# Designing a minibinder against a malvid pentacotripeptide-repeat protein

Our target is the Pentacotripeptide-repeat region of PRORP domain-containing protein, from malvids.

Target sequence: MNVLLQAAPAYSNGVKPDVVTYTILMKALIRVDKFHKVPAVYEEMILSGCTPDRKARAMLRSALRYIKQAVKS

Starting minibinder: PSEFLELIDEVLKSGTPEVIKELLREFAEAAKDNPKQHEIMRFLLERAPEVIKGFDPEKAEEVMDVYREVKAGYLEELRESKNN

Predicted starting complex, target first:
């Protein structure tokens, strides 16, 4: 029942992306033309309890615009 | 969920030398301010060399210079945080 609580080393325990690391990933996905992945990362950031900053919101907007244009073309 | 690392792997496979260099620097900086990012750095440092070897020799060496610098700083930071 509580084995997970005893087994985890301190430095490996609780590794979880924060706003900064999610934003780095979103930026990188845009740079490699994987715009379609950005909305899922943004949603994951929110679901994990992070509050998107202005940069993250701008990147989502940019990705959504690109996706809509790519589909219509 | 840990889909984060899978997406980093996709970036590595698709990244240009400049993207890979920037990715390494940005995550290394984030890890200094947040030790919870150690798993991300470990993943990057283990996966990046294979991707870097796929670039032409001049670009591969440019990225490897950044890789070695980032790796050395990260390992030193780990030793300091685990130091007695």
């Amino acid at each position: 029942m509580n084995v997970l609580l005893q087994a985890a080393p301190a430095y490996s325990n609780g590794v979880k992306p924060d706003v900064v690391t999610y934003t780095i990933l979103m930026k990188a996905l845009i740079r490699v033309d994987k715009f379609h992945k950005v909305p899922a990362v943004y949603e994951e950031m929110i679901l994990s309890g992070c509050t998107p900053d202005r940069k993250a919101r701008a990147m989502l907007r940019s990705a959504l615009r690109y996706i809509k244009q790519a589909v219509k073309s | 969920p840990s889909e984060f690392l899978e997406l980093i792997d996709e970036v590595l496979k698709s990244g240009t030398p400049e993207v890979i260099k920037e990715l390494l620097r940005e995550f290394a900086e984030a890890a200094k301010d947040n030790p919870k990012q150690h798993e991300i750095m470990r993943f990057l440092l283990e996966r990046a060399p294979e991707v870097i070897k796929g670039f032409d020799p001049e670009k591969a060496e440019e990225v490897m210079d950044v890789y070695r610098e980032v790796k050395a700083g990260y390992l030193e930071e780990l030793r300091e945080s685990k130091n007695n």

Every structure and every effect on binding here comes from a prediction model, so take them as educated guesses rather than measurements.

## Round 1: F4M/V19E

We begin with F4M/V19E, and the binder is predicted to hold the target more loosely. In our first helix, Met4 reaches the same target residues as Phe4: Pro17, Thr21, Tyr22 and Leu25. In our second, Glu19 lies against the target's Arg31 as valine did, without forming a salt bridge. Our Gln37 also loses its hydrogen bond to the backbone of the target's Lys16. Perhaps a flexible methionine fills its site less well than a ring, but either substitution could be responsible. The starting design remains the incumbent.

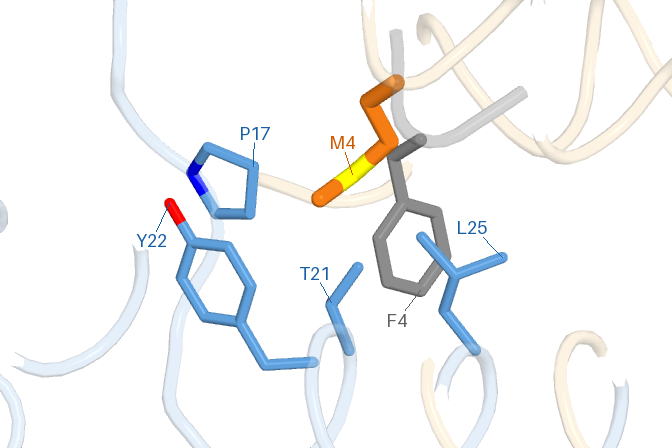
F4M beside the target's Pro17, Thr21, Tyr22 and Leu25, with the old side chain gray, the new one orange and the target's residues blue. Here and below, any dashes link polar atoms that lie close in one sampled model; only those that persist from model to model count as bonds in the text.

## Round 2: Q37R/E39G

Relative to the incumbent, Q37R/E39G seems to favor complex formation in the model. Both sit in our third helix. Arg37 gives up glutamine's backbone hydrogen bond, but forms a salt bridge with the target's Asp18 and lies against Val20 as well as Thr21. Arginine suits such a spot, with a greasy stem and a charged tip. Gly39 only grazes the target's Val15, where glutamate used to rest. Elsewhere, our Ile8 meets the target's Leu25, and our Glu46 hydrogen-bonds to its Tyr11. We carry both substitutions forward.

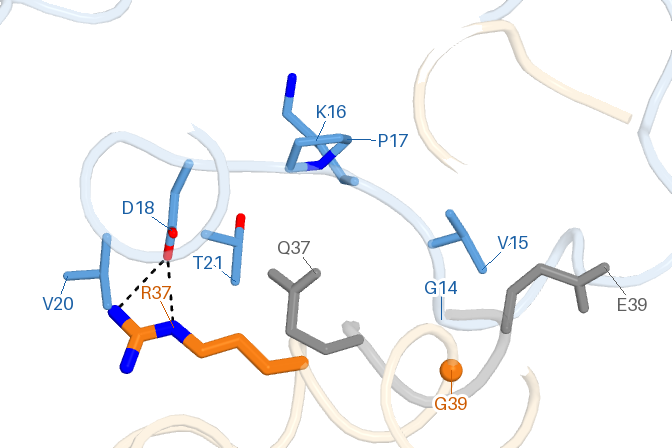
Q37R/E39G with the target's Val15, Lys16, Asp18, Val20 and Thr21.

## Round 3: F27M/G39E

The binder bearing F27M/G39E is predicted to underperform the incumbent by a wide margin. Met27, in our second helix, still meets the target's Thr21 and Ile24, while the restored Glu39 finds no lasting partner. The binder shifts, and our Arg37 loses the target's Asp18 and Val20. Losing the ring may hurt, or the arrangement around Arg37 may need glycine nearby. We keep neither.

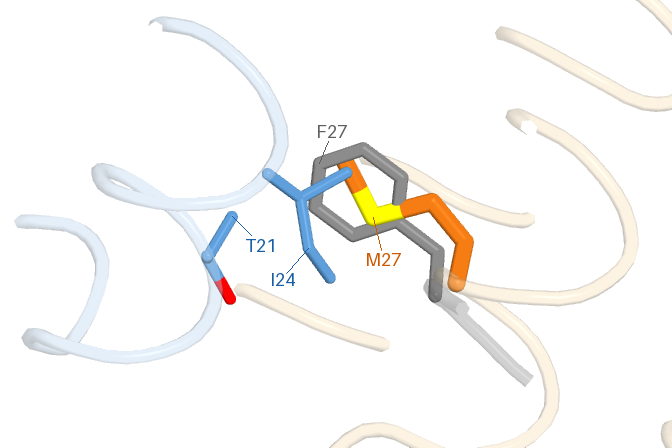
F27M with the target's Thr21 and Ile24.

## Round 4: F27H/E46D/R68E

With F27H/E46D/R68E, predicted binding holds steady. His27 covers the target's Thr21 and Ile24 as phenylalanine does, suggesting that a more polar ring will serve. Asp46, in our third helix, preserves the hydrogen bond to the target's Tyr11. Position 68, in our fourth, has no steady contact with either charge. The incumbent stays.

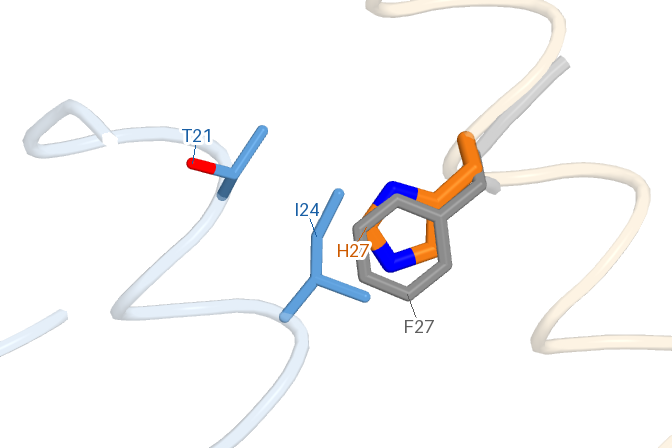
F27H with the target's Thr21 and Ile24.

## Round 5: E10D/E18D/E22D

Now E10D/E18D/E22D, and the binder is expected to bind just like the incumbent. Each acid gets shorter. Our Asp10 still pairs with the target's Lys37, and our Asp18 skims its Arg31 as before. Our Asp22 keeps the salt bridge to Arg31 but drops the one to the target's Lys27. Charge apparently matters more than reach here. Nothing is carried forward.

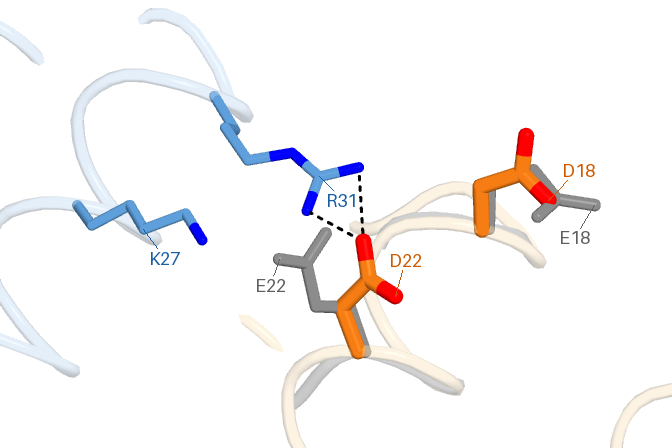
E22D and E18D with the target's Lys27 and Arg31.

## Round 6: E10K/V11F/K36V

In the model, E10K/V11F/K36V seems to strongly disfavor complex formation. Reversing the charge at our position 10 removes the salt bridge to the target's Lys37. Our Val11 nestled among the target's Ala28, Leu29 and Val32; the bulkier Phe11 meets Leu29 and Val41 instead. Our Val36 settles on the target's Val15 and Lys16, where lysine only brushed Gly14, and the whole binder moves. Charge repulsion and crowding are both plausible causes, and we drop all three.

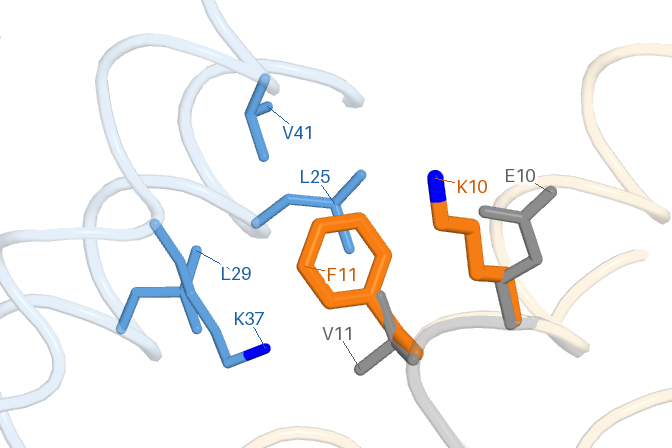
V11F and E10K with the target's Leu25, Leu29, Lys37 and Val41, the old binder laid onto the new pose.

## Round 7: F4W/L23M

The F4W/L23M binder is predicted to fall short of the incumbent. Trp4 keeps the target's Pro17 and picks up Val15, but leaves Thr21, Tyr22 and Leu25. Met23, in our second helix, stays as marginal as leucine was. Our Glu10 gains a salt bridge with the target's Lys34, yet the likelier story is that tryptophan is too large for phenylalanine's seat. The incumbent stands.

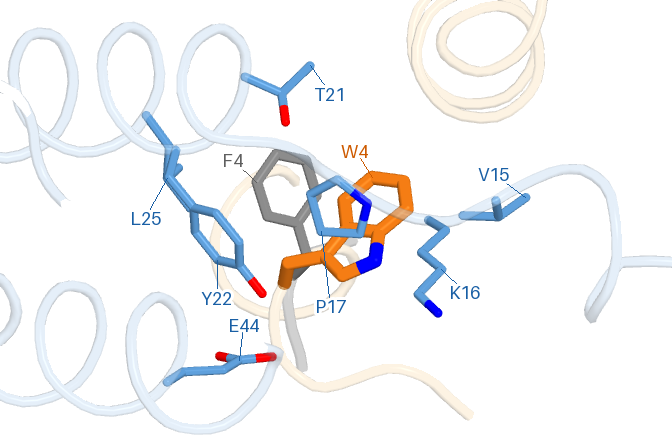
F4W with the target's Val15, Pro17, Thr21, Tyr22 and Leu25.

## Round 8: E26F/G39M

With E26F/G39M, predicted binding weakens sharply. The model cannot place this binder with confidence, so we have no new contacts to read. We can only note what is removed: our Glu26, which lay on the target's Ile24 and paired with its Lys27, and once again our Gly39. Either loss could matter, and we keep neither substitution.

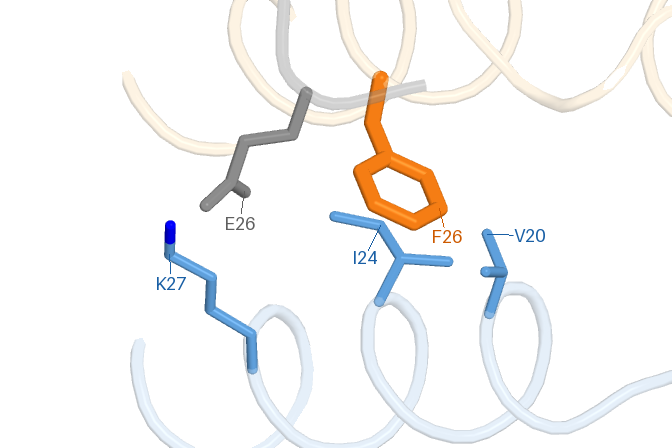
E26F with the target's Val20, Ile24 and Lys27.

## Round 9: E3M/F4L

As for E3M/F4L, the binder is expected to bind more loosely. Met3 reaches the target's Val41 and Glu44, where our glutamate had no steady contact. But Leu4 retains only Pro17 from phenylalanine's patch on the target. Methionine, tryptophan and leucine at position 4 have each appeared in a weaker design, which points to phenylalanine as the best fit, though none was tried alone. We stay with the incumbent.

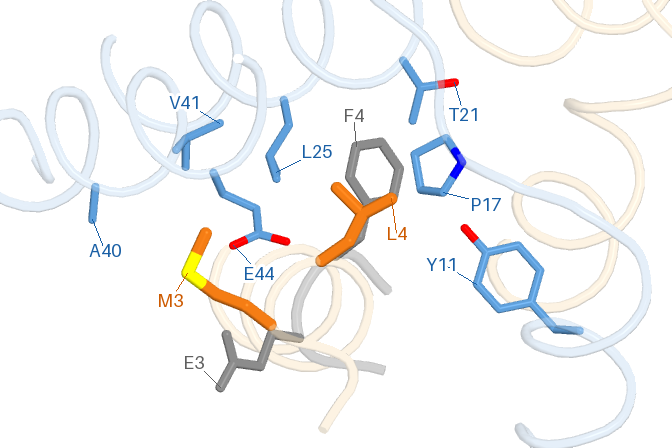
F4L and E3M with the target's Pro17, Thr21, Leu25, Val41 and Glu44.

## Round 10: V11L/E22Y/F27Y

Against the incumbent, V11L/E22Y/F27Y seems to disfavor the modelled complex. Leu11 keeps valine's partners. Tyr22 trades the salt bridges to the target's Lys27 and Arg31 for packing on Ile24, Lys27 and Ala28. Tyr27 adds hydrogen bonds to the target's backbone at Thr21 and Leu25. Meanwhile our Leu7, Ile8 and Ser14 each lose a contact. The new bonds may not repay the lost charge pairing and the disturbed first helix. All three are discarded.

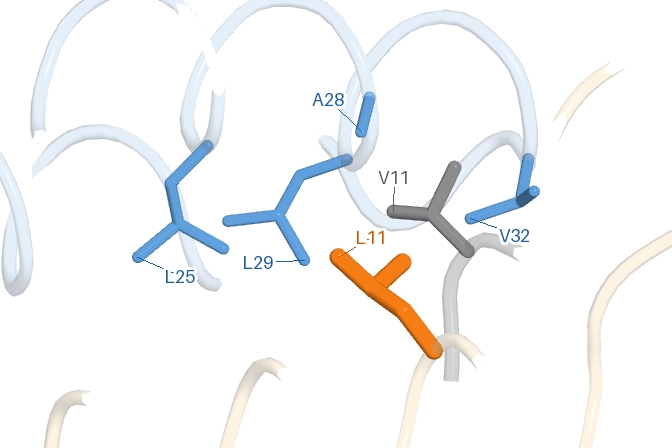
V11L with the target's Leu25, Ala28, Leu29 and Val32.

## Round 11: N34Y/G39T

The binder carrying N34Y/G39T is predicted to do far worse than the incumbent. Our loop residue Asn34 hardly touched the target's Asp18; Tyr34 spreads over Pro17, Asp18 and Thr21. Thr39 finds no stable contact. The pose shifts, and our Arg37 again loses Asp18 and Val20. Tyrosine may be intruding on arginine's space, but notice that every replacement of Gly39 has accompanied a large drop. The incumbent is unchanged.

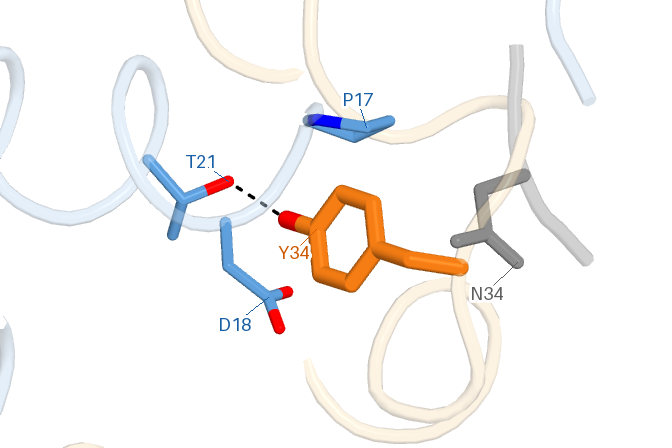
N34Y with the target's Pro17, Asp18 and Thr21, the old binder laid onto the new pose.

## Round 12: E3L/E26D

With E3L/E26D, predicted binding improves. Leu3 rests on the target's Ala40 and Glu44, replacing an unengaged acid that could have been repelled by Glu44. Asp26 preserves both the packing on the target's Ile24 and the salt bridge to Lys27. Our Leu7 gains the target's Leu29 and our Glu10 pairs with its Lys34, although our Glu46 lets go of Tyr11. The contacts suggest leucine contributes more, without proving it. This is our new incumbent.

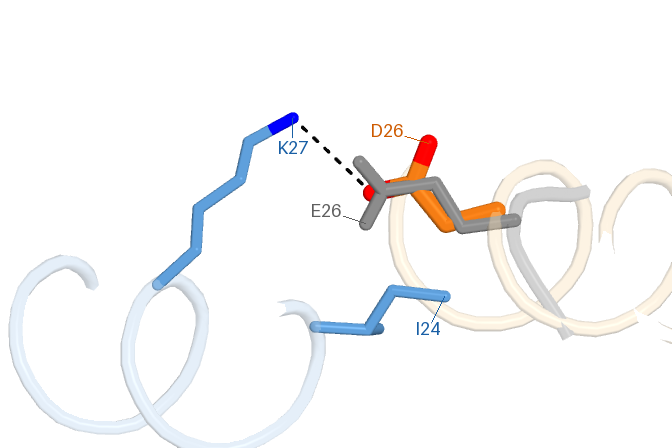
E26D with the target's Ile24 and Lys27.

## Round 13: L23F/I40V/P49A

Next is L23F/I40V/P49A, and the binder is predicted to bind more tightly. Where leucine barely reached, Phe23 lies across the target's Ile24, Leu25 and Ala28, a nonpolar helical face well suited to a ring. In our third helix, Val40 eases off the target's Val15 and Thr21. Ala49 has no steady contact, though replacing proline may stabilize that helix. Our Leu3 and Phe4 gain backbone hydrogen bonds to the target's Glu44, while our Val11 and Ser14 leave its Val32. We cannot divide the credit, and all three go forward.

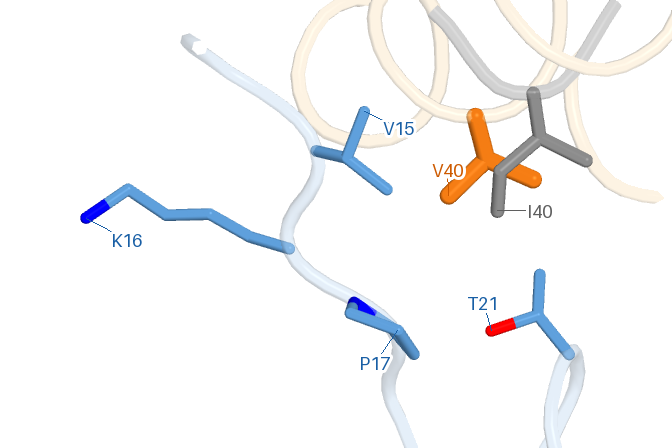
I40V with the target's Val15, Lys16, Pro17 and Thr21.

## Round 14: L7E/F27H

In the model, L7E/F27H seems to leave complex formation unaffected. Glu7 keeps leucine's contacts with the target's Leu25, Leu29 and Lys37, and adds a salt bridge to that lysine. Our Glu10 loses its own bridge to Lys37, so one acid may simply replace another. His27 again stands in for phenylalanine. We retain the incumbent.

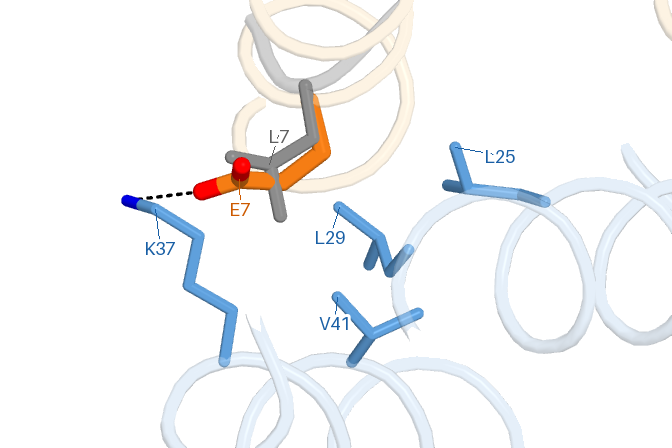
L7E with the target's Leu25, Leu29, Lys37 and Val41.

## Round 15: L5Q/E22D/D65E

The binder bearing L5Q/E22D/D65E is expected to perform like the incumbent. Our Leu5 sat against the target's Tyr11, Ser12 and Val15, while Gln5 only brushes Tyr11 and Val15, so that packing looks dispensable. Asp22 again holds the target's Arg31, and our position 65 has no steady contact either way. None is adopted.

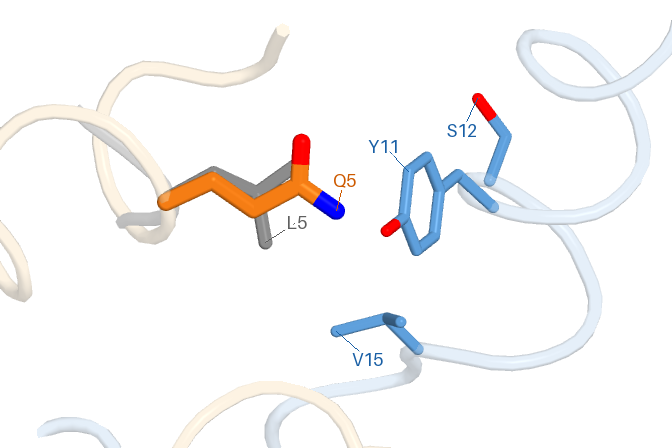
L5Q with the target's Tyr11, Ser12 and Val15.

## Round 16: E22D/F27H

With E22D/F27H, computed binding stays level. Our Asp22 pairs with the target's Arg31 but not Lys27, and our His27 covers its Thr21 and Ile24. Even losing the bridge from our Glu10 to the target's Lys37 has no evident cost. The incumbent stays.

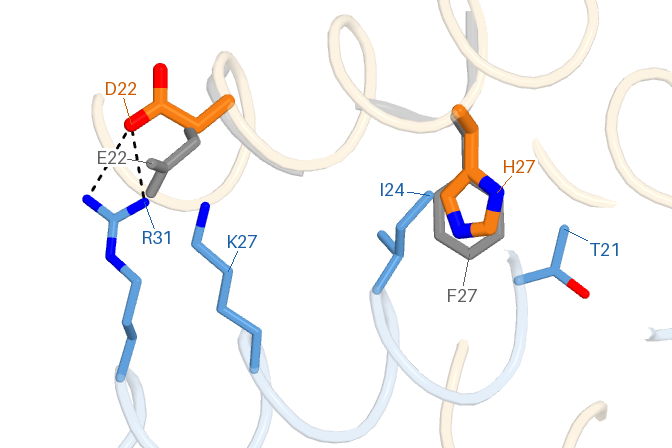
F27H and E22D with the target's Thr21, Ile24, Lys27 and Arg31.

## Round 17: L7E/K36A

With L7E/K36A in place, the binder is predicted to bind much as the incumbent does. Glu7 once more takes over the target's Lys37 from our Glu10. Our Lys36 only skimmed the target's Lys16 and Asp18, so trimming it to alanine presumably removes little. We keep neither.

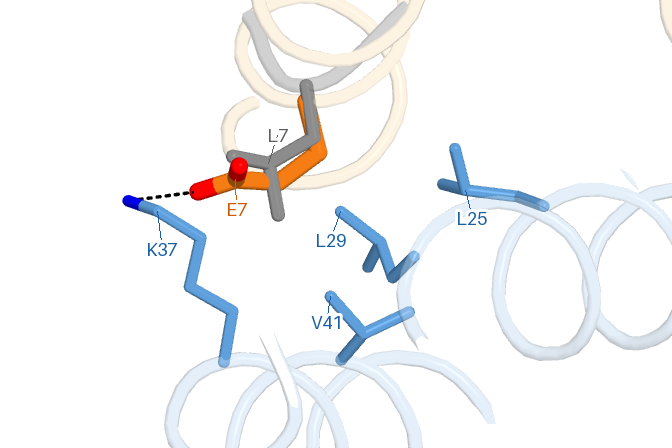
L7E with the target's Leu25, Leu29, Lys37 and Val41.

## Round 18: L3A/E10D/G15M

Relative to the incumbent, L3A/E10D/G15M seems to disfavor the predicted complex. Ala3 loses leucine's hold on the target's Ala40 and Val41 and its backbone hydrogen bond to Glu44. Our Phe4 also loses Glu44, along with Leu25. Asp10 keeps the target's Lys37 but not Lys34, and Met15, in our loop, lands on its Ala28, where glycine only grazed Val32. Since E10D was tolerated earlier, I suspect the lost leucine, though methionine may contribute. The incumbent stands.

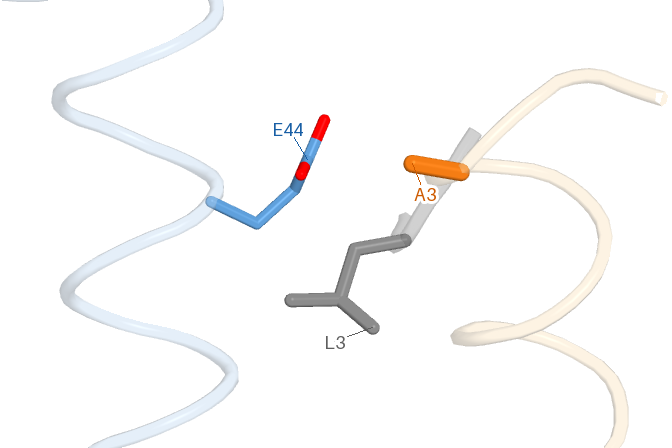
L3A with the target's Glu44, the old binder laid onto the new pose.

## Round 19: E22D/F43Y

The E22D/F43Y binder is predicted to match the incumbent. Asp22 again keeps the target's Arg31. Tyr43, in our third helix, rests on the target's Tyr11 and Val15 just as phenylalanine does, and its hydroxyl brings no apparent benefit. Neither is carried forward.

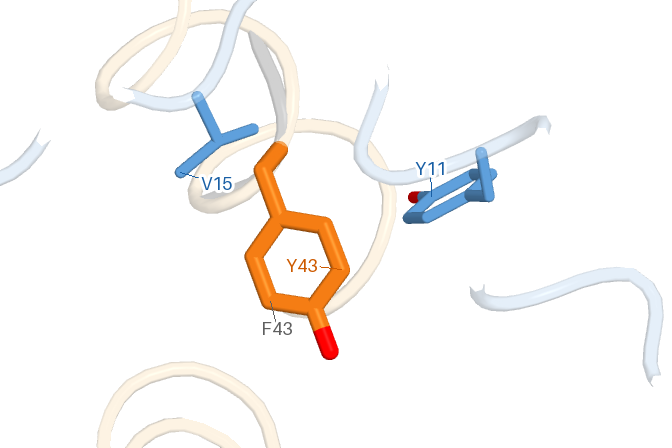
F43Y with the target's Tyr11 and Val15.

## What this target wants

Our best design comes from round 13 and carries E3L/L23F/E26D/Q37R/E39G/I40V/P49A. It is predicted to bind far better than the start, with a confidently modelled interface.

Final sequence: PSLFLELIDEVLKSGTPEVIKEFLRDFAEAAKDNPKRHGVMRFLLERAAEVIKGFDPEKAEEVMDVYREVKAGYLEELRESKNN

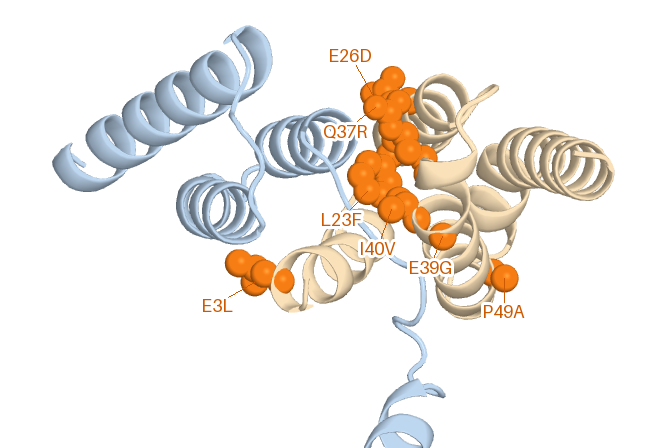
The final complex, with the target pale blue, the binder pale orange and the side chains that differ from the start as orange spheres.

The predictions favor a nonpolar center over the target's Thr21, Ile24, Leu25 and Ala28, supplied by binder Phe4, Phe23 and a ring at 27, either phenylalanine or histidine. Beside it, they favor Leu3 against the target's Ala40 and Val41, and a compact Val11 against Ala28 and Leu29.

Around that center, they favor complementary charges: binder Arg37 for the target's Asp18, acids at 22 and 26 for Arg31 and Lys27, and an acid at 10 near Lys34 and Lys37. Binder positions 5, 7 and 43 tolerate the more polar residues tried.

Remembering that the substitutions always came in groups, the predictions argue against replacing Phe4 or Gly39, shrinking Leu3, adding bulk at 11 or 34, and giving up the negative charges that face the target's lysines and arginine.